The target was a MarR-family transcriptional regulator from Alphaproteobacteria, and the binder was a nanobody (VHH) of 121 residues.

Target sequence: MKSIELMMHLFQRFCWLDERLQAQLHDHGWPDVSRAQSMVMINIVSGITRPSDIARRLGISRQAIHATVAQMIDKGMVTLVPDPDDARHKQLTLTAFGERMRADAQGIMGGLTDQIAGTIGEARFEALLETLASDWGDGPVGASGAASGTASVGGRERAA

Starting nanobody: QVQLVESGGGLVQAGGSLRLSCTASGYTGPFNVMAWYRQAPGKERELVAAINKKGITAYADSVKGRFTISRDNTKNTVSLQMDSLKPEDTAVYYCNAQSSSEEDGVGRDFWGQGTQVTVSS

Here is the predicted structure of the unmutated complex.
């Protein structure tokens, strides 16, 4: 039972959060986004902006990330810019439209986390975040990547 | 060769209305995003409103409910209806359009010259 509970609970709670985020973004009039697109946005906000790096982080193919990015570009959420240090690579950046969507998503996530903290207690919520961010054997969350100082979408904003 | 030309700025009393318009020439497809920005003296340029090619809109909090952005993809125009104007809306308003290359997806930004809006109390 315990051997699979951690993975199962993490997956179910991520889905719970993402479904509520997407439903509220829809109610606010934003374009519908797939789970793949939501996960790409989380990586961009955390500072991982090359499509190849995002694909590696998500465990998806090069074809899948390119298709996902194309859909996001079509929705006006993101754009590709050349890497100033290496023109062979491109990186994602948010459009002005995408930045407003990200900011609204941040507010929605704030409300969802307040609901969780209100339900389980502030101290338990803070301990949960600390535990998730801690070193599980390969360093704390964010030690392997270029974490931004402020994440506006999803669960990396309060990690540590 | 893409050119964005704004019109409709001017002087208006607080509580009044203005409609800004911007027409793009030298571009044949719809832009991915069209937007209005503004810059008041001594302040940074800030987003006012944006609209994607499917007509979904985004607004700065300070203008929600008072301003309405719209676009006409066949004429490559974007408009900003500004109602219930306040002195703090005084700024130069800039039209912005963003395209995406069909070949590699790389984005390009285009900017107008700006039009002055002055709201007197």
């Amino acid at each position: 039972m315990k051997s699979i509970e951690l993975m199962m609970h993490l997956f179910q709670r991520f889905c719970w959060l993402d479904e509520r985020l997407q439903a509220q973004l829809h109610d606010h009039g934003w374009p519908d986004v797939s789970r793949a697109q939501s996960m790409v946005m989380i990586n961009i906000v955390s500072g991982i902006t090359r499509p190849s790096d995002i694909a590696r982080r998500l465990g998806i193919s090069r074809q899948a990330i390119h298709a996902t990015v194309a859909q996001m570009i079509d929705k006006g959420m993101v754009t590709l810019v050349p890497d100033p240090d290496d023109a062979r690579h491109k990186q994602l950046t948010l459009t002005a439209f995408g930045e407003r969507m990200r900011a609204d998503a941040q507010g929605i996530m704030g409300g969802l986390t307040d609901q969780i903290a209100g339900t389980i207690g502030e101290a338990r919520f803070e301990a949960l975040l600390e535990t998730l961010a801690s070193d599980w054997g390969d360093g704390p969350v964010g030690a392997s990547g270029a974490a931004s100082g402020t994440a506006s979408v999803g669960g990396r904003e309060r990690a540590a | 060769q893409v050119q964005l030309v704004e019109s409709g700025g001017g002087l208006v009393q607080a509580g009044g209305s203005l409609r800004l318009s911007c027409t793009a020439s030298g571009y044949t497809g719809p832009f991915n995003v069209m937007a209005w920005y503004r810059q008041a003296p001594g302040k940074e340029r800030e987003l006012v409103a944006a609209i994607n090619k499917k007509g979904i809109t985004a607004y700065a909090d300070s203008v929600k409910g008072r301003f309405t952005i719209s676009r006409d993809n066949t004429k490559n125009t974007v408009s900003l209806q500004m109602d219930s104007l306040k002195p703090e809306d005084t700024a130069v308003y800039y039209c912005n359009a963003q395209s995406s290359s069909e070949e590699d997806g790389v984005g390009r930004d285009f900017w107008g010259q700006g039009t002055q809006v002055t709201v007197s109390s």

The site combined helical target residues, including Ile73 to Lys75, Ala96, Phe97 and Arg100, with strand residues such as Thr79, Leu80 and Lys90 and a loop carrying Trp30 and Pro31. Numbering is sequential along each chain and follows no antibody scheme. All structures and outcomes were computed, and none was measured in the laboratory. Each step modified the parent sequence, meaning the best nanobody up to that point.

## Step 1: Positions 33, 50 and 100

After substitution of valine 33 to glycine, alanine 50 to leucine and serine 100 to glutamate, the binder was predicted to bind far more loosely. In the parent, Val33 in CDR1 and Ala50 in CDR2 both lay against target Phe97, while Ser100 in CDR3 grazed target Ile73. The variant could not be placed reliably. Removing one side chain and enlarging another may have spoiled the fit around the aromatic ring, although no single cause was isolated.

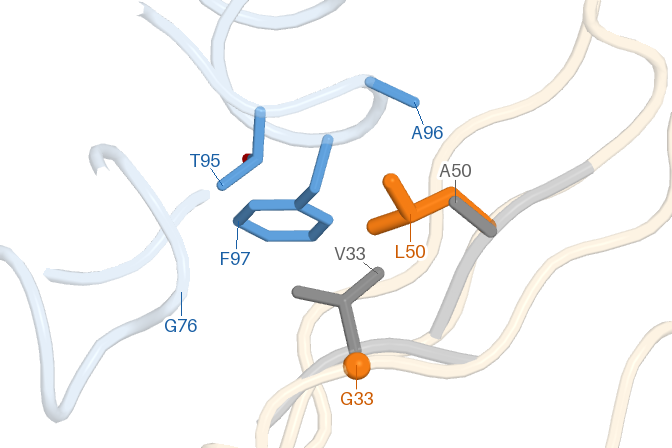
Alanine 50 to leucine and valine 33 to glycine are overlaid on the parent pose near target Gly76 and Phe97, with old side chains gray, new ones orange and target residues blue. Dashes in these pictures mark polar contacts in a single prediction; some don't hold up in repeat predictions, and the text doesn't count them.

## Step 2: Positions 50, 58 and 98

Changing alanine 50 to glutamine, alanine 58 to serine and glutamine 98 to glutamate was predicted to disfavor complex formation strongly. Binder Ala50 had contacted target Phe97, Ala58 target Trp30 and Arg100, and Gln98 target Thr95. No dependable arrangement emerged. Polar groups are costly to bury against aromatic rings, which offered one possible explanation.

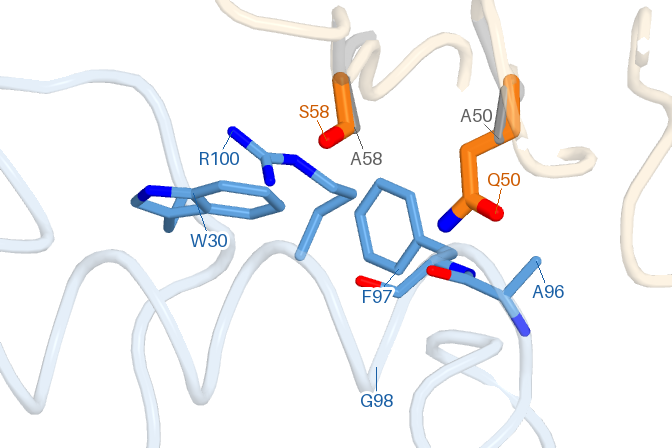
Alanine 58 to serine and alanine 50 to glutamine are superimposed on the parent pose beside target Trp30, Phe97 and Arg100.

## Step 3: Position 58

In the alanine 58 to glycine variant, predicted recognition of the target was much poorer. The CDR2 alanine had rested against target Trp30 and Arg100, whereas the glycine only brushed target Phe97 in a different binding orientation. In this parent sequence, the methyl group may have helped to set the orientation.

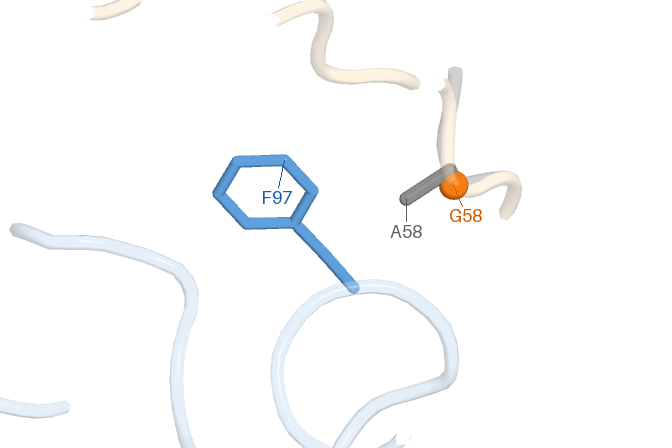
Alanine 58 to glycine is shown near target Phe97, with the parent binder laid onto the new pose.

## Step 4: Positions 57, 59 and 107

Introduced together, threonine 57 to isoleucine, tyrosine 59 to serine and glycine 107 to arginine severely compromised the predicted affinity. Binder Thr57 had made little contact, but the backbone of Tyr59 had hydrogen-bonded to target Arg100, and that of Gly107 to target Thr79 and Leu80. With no trustworthy model of the variant, disruption of these bonds remained a conjecture.

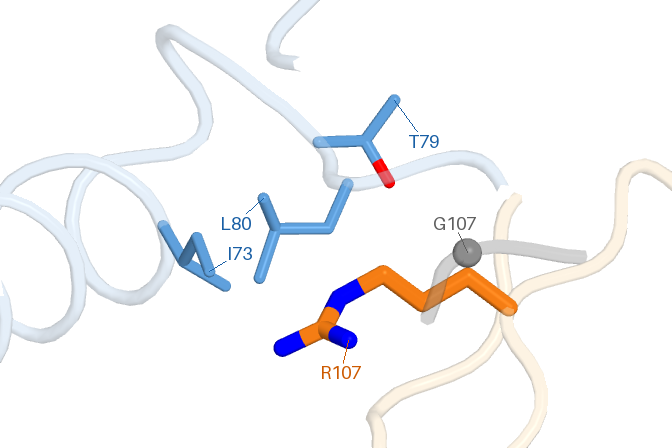
Glycine 107 to arginine is overlaid on the parent pose near target Ile73, Thr79 and Leu80.

## Step 5: Position 106

After substitution of valine 106 to leucine, the binder was expected to bind about as before. The CDR3 valine had touched target Lys90, and the longer leucine also reached target Leu80, Val81 and Pro82. Binder Asp104 gained a backbone hydrogen bond to target Lys90, but the bonds from binder Asn32 to target Ile73 and binder Gly107 to target Thr79 disappeared. Gains and losses apparently balanced, and valine was retained.

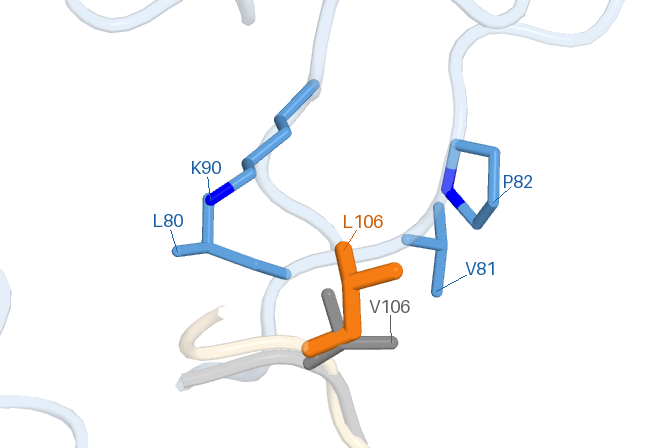
Valine 106 to leucine is shown with target Leu80, Val81, Pro82 and Lys90.

## Step 6: Position 32

Changing asparagine 32 to leucine strongly disfavored the computed complex. This CDR1 asparagine had hydrogen-bonded to the backbone of target Ile73, and the variant found no convincing placement. Leucine is similar in size but has no polar group, suggesting that the position needed more than bulk.

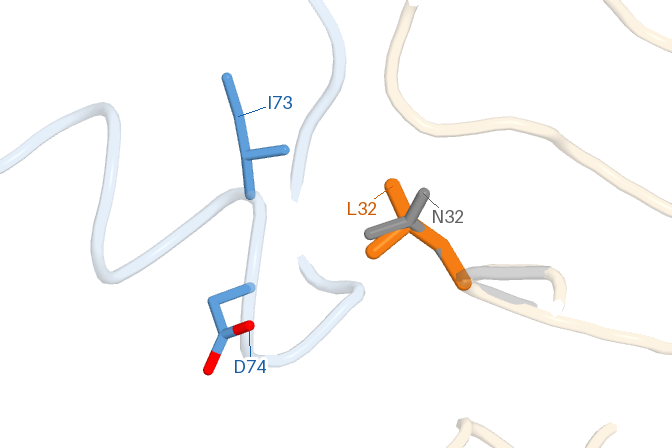
Asparagine 32 to leucine is superimposed on the parent pose beside target Ile73 and Asp74.

## Step 7: Position 33

In the valine 33 to threonine variant, modelled recognition was far poorer. Valine had fitted against target Gly76 and Phe97, while the variant's contacts could not be established. Threonine nearly preserves the shape of valine but exchanges a methyl for a hydroxyl, so the loss probably reflected a need for nonpolar surface.

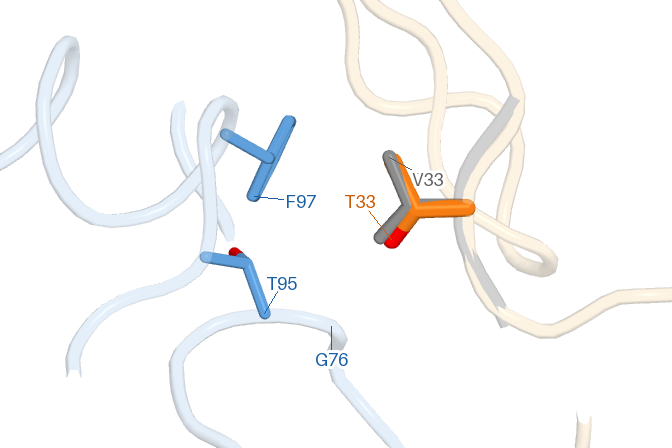
Valine 33 to threonine is overlaid on the parent pose near target Gly76, Thr95 and Phe97.

## Step 8: Position 58

Introduced alone, alanine 58 to serine sharply reduced the expected affinity. No reliable complex was obtained. A hydroxyl placed where alanine had met target Trp30 and Arg100 may have had to shed water without finding a hydrogen-bond partner.

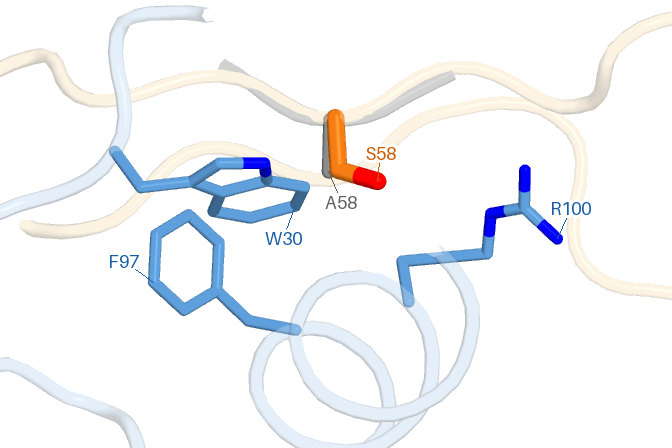
Alanine 58 to serine is laid onto the parent pose beside target Trp30, Phe97 and Arg100.

## Step 9: Position 100

After substitution of serine 100 to valine, the binder was predicted to bind more tightly. Serine had scarcely reached target Ile73, whereas valine packed against it, a hydrophobic pairing that plausibly explained the gain. Binder Ala50 also picked up target Ala96, and binder Gly105 formed a main-chain hydrogen bond with target Leu80.

In exchange, binder Lys53 and Gln98 lost their packing against target Asp74 and Thr95, respectively, and binder Gly107 lost its bond to target Thr79. The Val100 variant became the parent sequence.

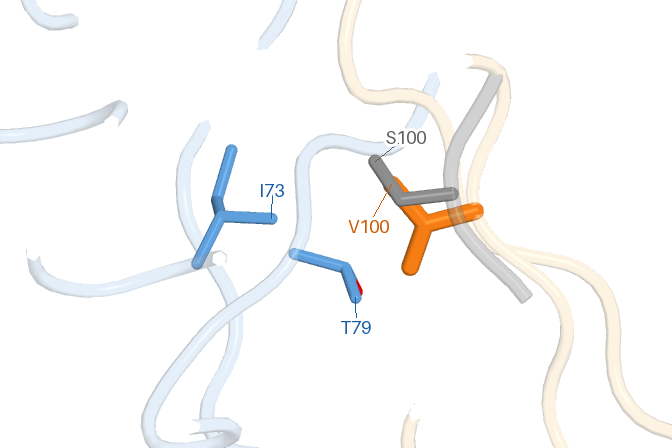
Serine 100 to valine is shown with target Ile73 and Thr79.

## Step 10: Position 54

Changing lysine 54 to tyrosine left predicted complex formation essentially unaffected. The CDR2 lysine's salt bridge with target Asp74 gave way to a hydrogen bond and packing with the same residue, and binder Lys53 regained its packing there. The two arrangements appeared comparable, and the parent was kept.

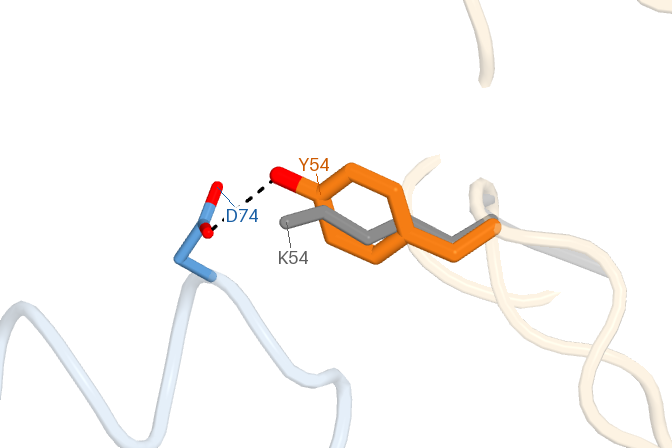
Lysine 54 to tyrosine is shown beside target Asp74.

## Step 11: Positions 32, 59 and 107

In the variant combining asparagine 32 to glutamate, tyrosine 59 to phenylalanine and glycine 107 to phenylalanine, computed recognition was much poorer. Binder Asn32 by then only skimmed the surface around target Asp74, while binder Tyr59 and Gly107 bonded through their backbones to target Arg100 and Leu80, respectively. The variant had no credible docking geometry. Charge repulsion from the glutamate or crowding by the ring replacing glycine could have contributed.

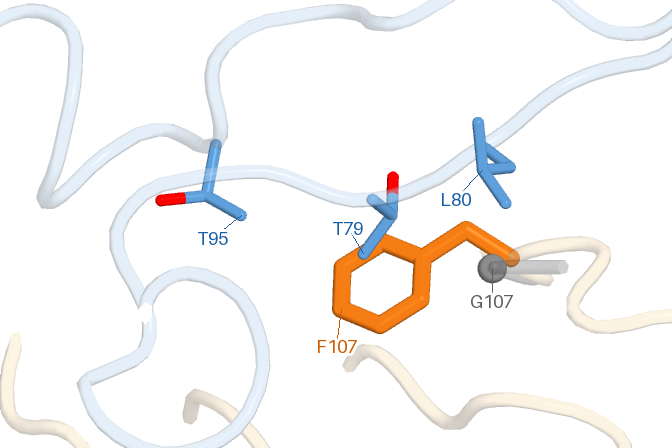
Glycine 107 to phenylalanine is overlaid on the parent pose near target Thr79, Leu80 and Thr95.

## Step 12: Position 107

Introduced by itself, glycine 107 to phenylalanine greatly compromised the predicted affinity. Glycine had paired backbone to backbone with target Leu80, and the variant's placement was uncertain. Together with the arginine-containing variant of step 4, this suggested that close approach to the strand required the small size or conformational freedom of glycine.

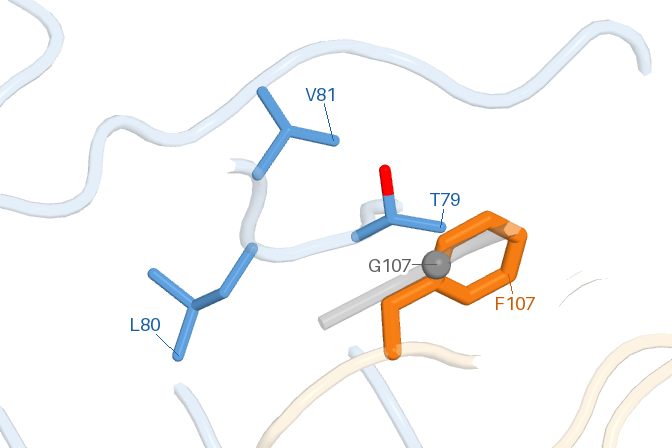
Glycine 107 to phenylalanine is shown with target Thr79, Leu80 and Val81.

## Step 13: Positions 52, 56 and 104

After substitution of asparagine 52 to glutamine, isoleucine 56 to threonine and aspartate 104 to tryptophan, binding was predicted to be far weaker. Binder Asn52 had bonded to the backbone of target Lys75 and leaned on target Phe97. Binder Ile56 had covered target Pro31 and Phe97, and binder Asp104 had met target Lys90. Without a reliable structure, the effects of a longer amide, a lost hydrophobic surface and an added ring could not be separated.

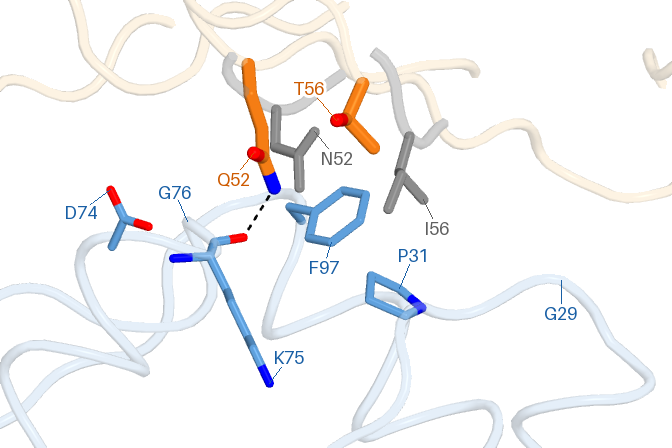
Asparagine 52 to glutamine and isoleucine 56 to threonine are shown near target Pro31, Lys75 and Phe97.

## Step 14: Position 57

Changing threonine 57 to tyrosine was predicted to disfavor complex formation. The CDR2 threonine had lain at the fringe of target Trp30 and Phe97, and tyrosine made only glancing contact with the latter. These marginal contacts did not explain the decline.

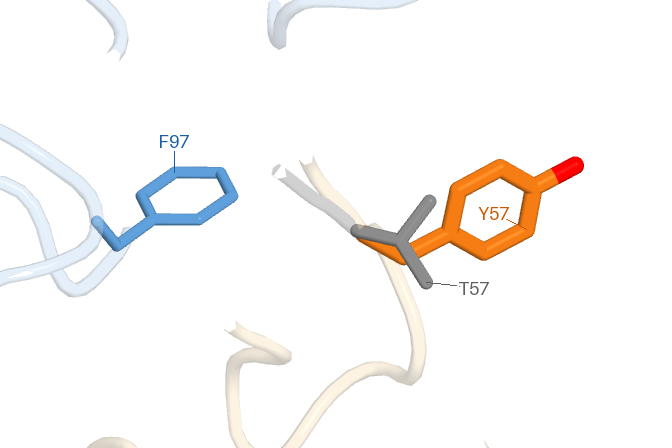
Threonine 57 to tyrosine is shown near target Phe97.

## Step 15: Position 58

In the alanine 58 to valine variant, expected recognition was poorer. Both side chains contacted target Trp30, Phe97 and Arg100. However, binder Ala50 lost its packing against target Ala96 and Phe97, as did binder Val33 against target Thr95. The branched side chain may have propped the neighboring surfaces apart.

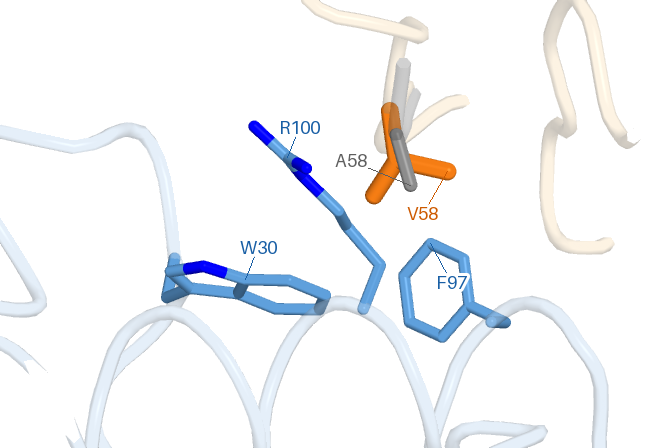
Alanine 58 to valine is shown with target Trp30, Phe97 and Arg100.

## Step 16: Positions 54, 58 and 98

Introduced together, lysine 54 to tyrosine, alanine 58 to glycine and glutamine 98 to glutamate improved the predicted affinity. Binder Tyr54 again replaced a salt bridge to target Asp74 with packing and a hydrogen bond. In CDR3, Glu98 hydrogen-bonded to target Thr79, where glutamine had only packed. Binder Gly58 gave up the alanine's packing and merely grazed target Trp30 and Arg100. Elsewhere, binder Leu47 and Lys53 gained packing against target Glu99 and Asp74, respectively, while binder Asp61 lost its salt bridge to target Arg100.

Tyr54 alone had been neutral, Gly58 alone had been very harmful in the starting sequence, and Glu98 had appeared only in an unfavorable combination. The effects thus seemed to depend on context, and none could be credited individually. All three entered the parent sequence.

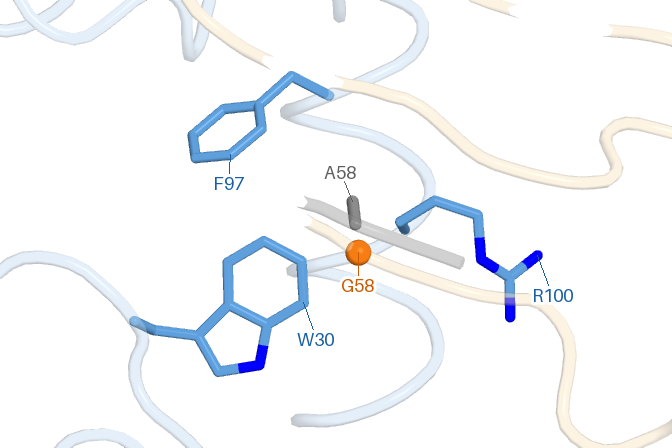
Alanine 58 to glycine is shown with target Trp30, Phe97 and Arg100.

## Step 17: Positions 51, 105 and 106

After substitution of isoleucine 51 to threonine, glycine 105 to alanine and valine 106 to aspartate, the binder was expected to bind much more loosely. Binder Ile51 had hardly contacted target Phe97, but Gly105 had paired with the backbone of target Leu80, and Val106 had lain against target Lys90. No well-defined complex resulted, despite the potential attraction between aspartate and lysine. Disturbed pairing of CDR3 with the strand was one possible cause.

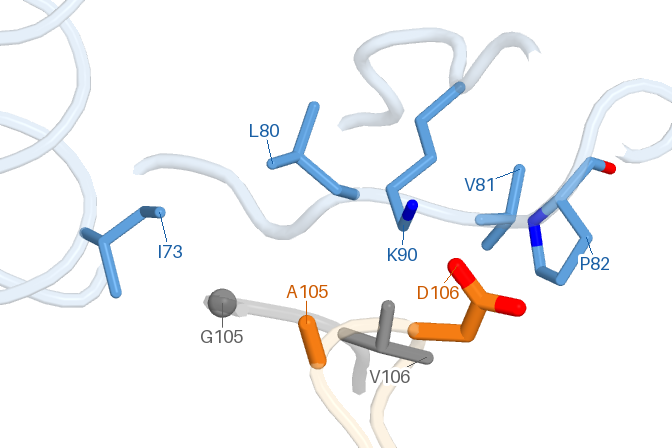
Valine 106 to aspartate and glycine 105 to alanine are overlaid on the parent pose near target Leu80, Pro82 and Lys90.

## The resulting design

The best design came from step 16 and was predicted to bind better than the start, with a confidently modelled interface. It carried lysine 54 to tyrosine, alanine 58 to glycine, glutamine 98 to glutamate and serine 100 to valine.

Final sequence: QVQLVESGGGLVQAGGSLRLSCTASGYTGPFNVMAWYRQAPGKERELVAAINKYGITGYADSVKGRFTISRDNTKNTVSLQMDSLKPEDTAVYYCNAESVSEEDGVGRDFWGQGTQVTVSS

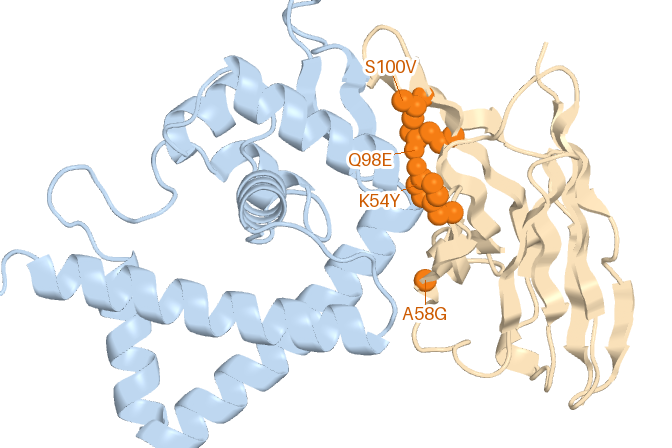
The final complex is shown with the target pale blue, the binder pale orange and the side chains that differ from the start as orange spheres.

The predictions favored a closely fitted, largely nonpolar surface around target Phe97, supplied by binder Val33, Ala50 and Ile56, and a small hydrophobic residue at binder position 100 against target Ile73. Binder Asn32 and Asn52 supplied hydrogen bonds to the target backbone, while binder Leu47 and Tyr59 engaged target Arg100. In CDR3, Gly105 and Gly107 paired with target Leu80, and Glu98 bonded to target Thr79. Either lysine or tyrosine at binder position 54 suited target Asp74, and either valine or leucine at position 106 suited target Lys90.

On the binder, the predictions disfavored leucine at position 32, a hydroxyl at 33 or 58, tyrosine at 57, branching at 58 and bulk at 107. Position 58 was best kept small, with glycine favored only in the company of Tyr54, Glu98 and Val100.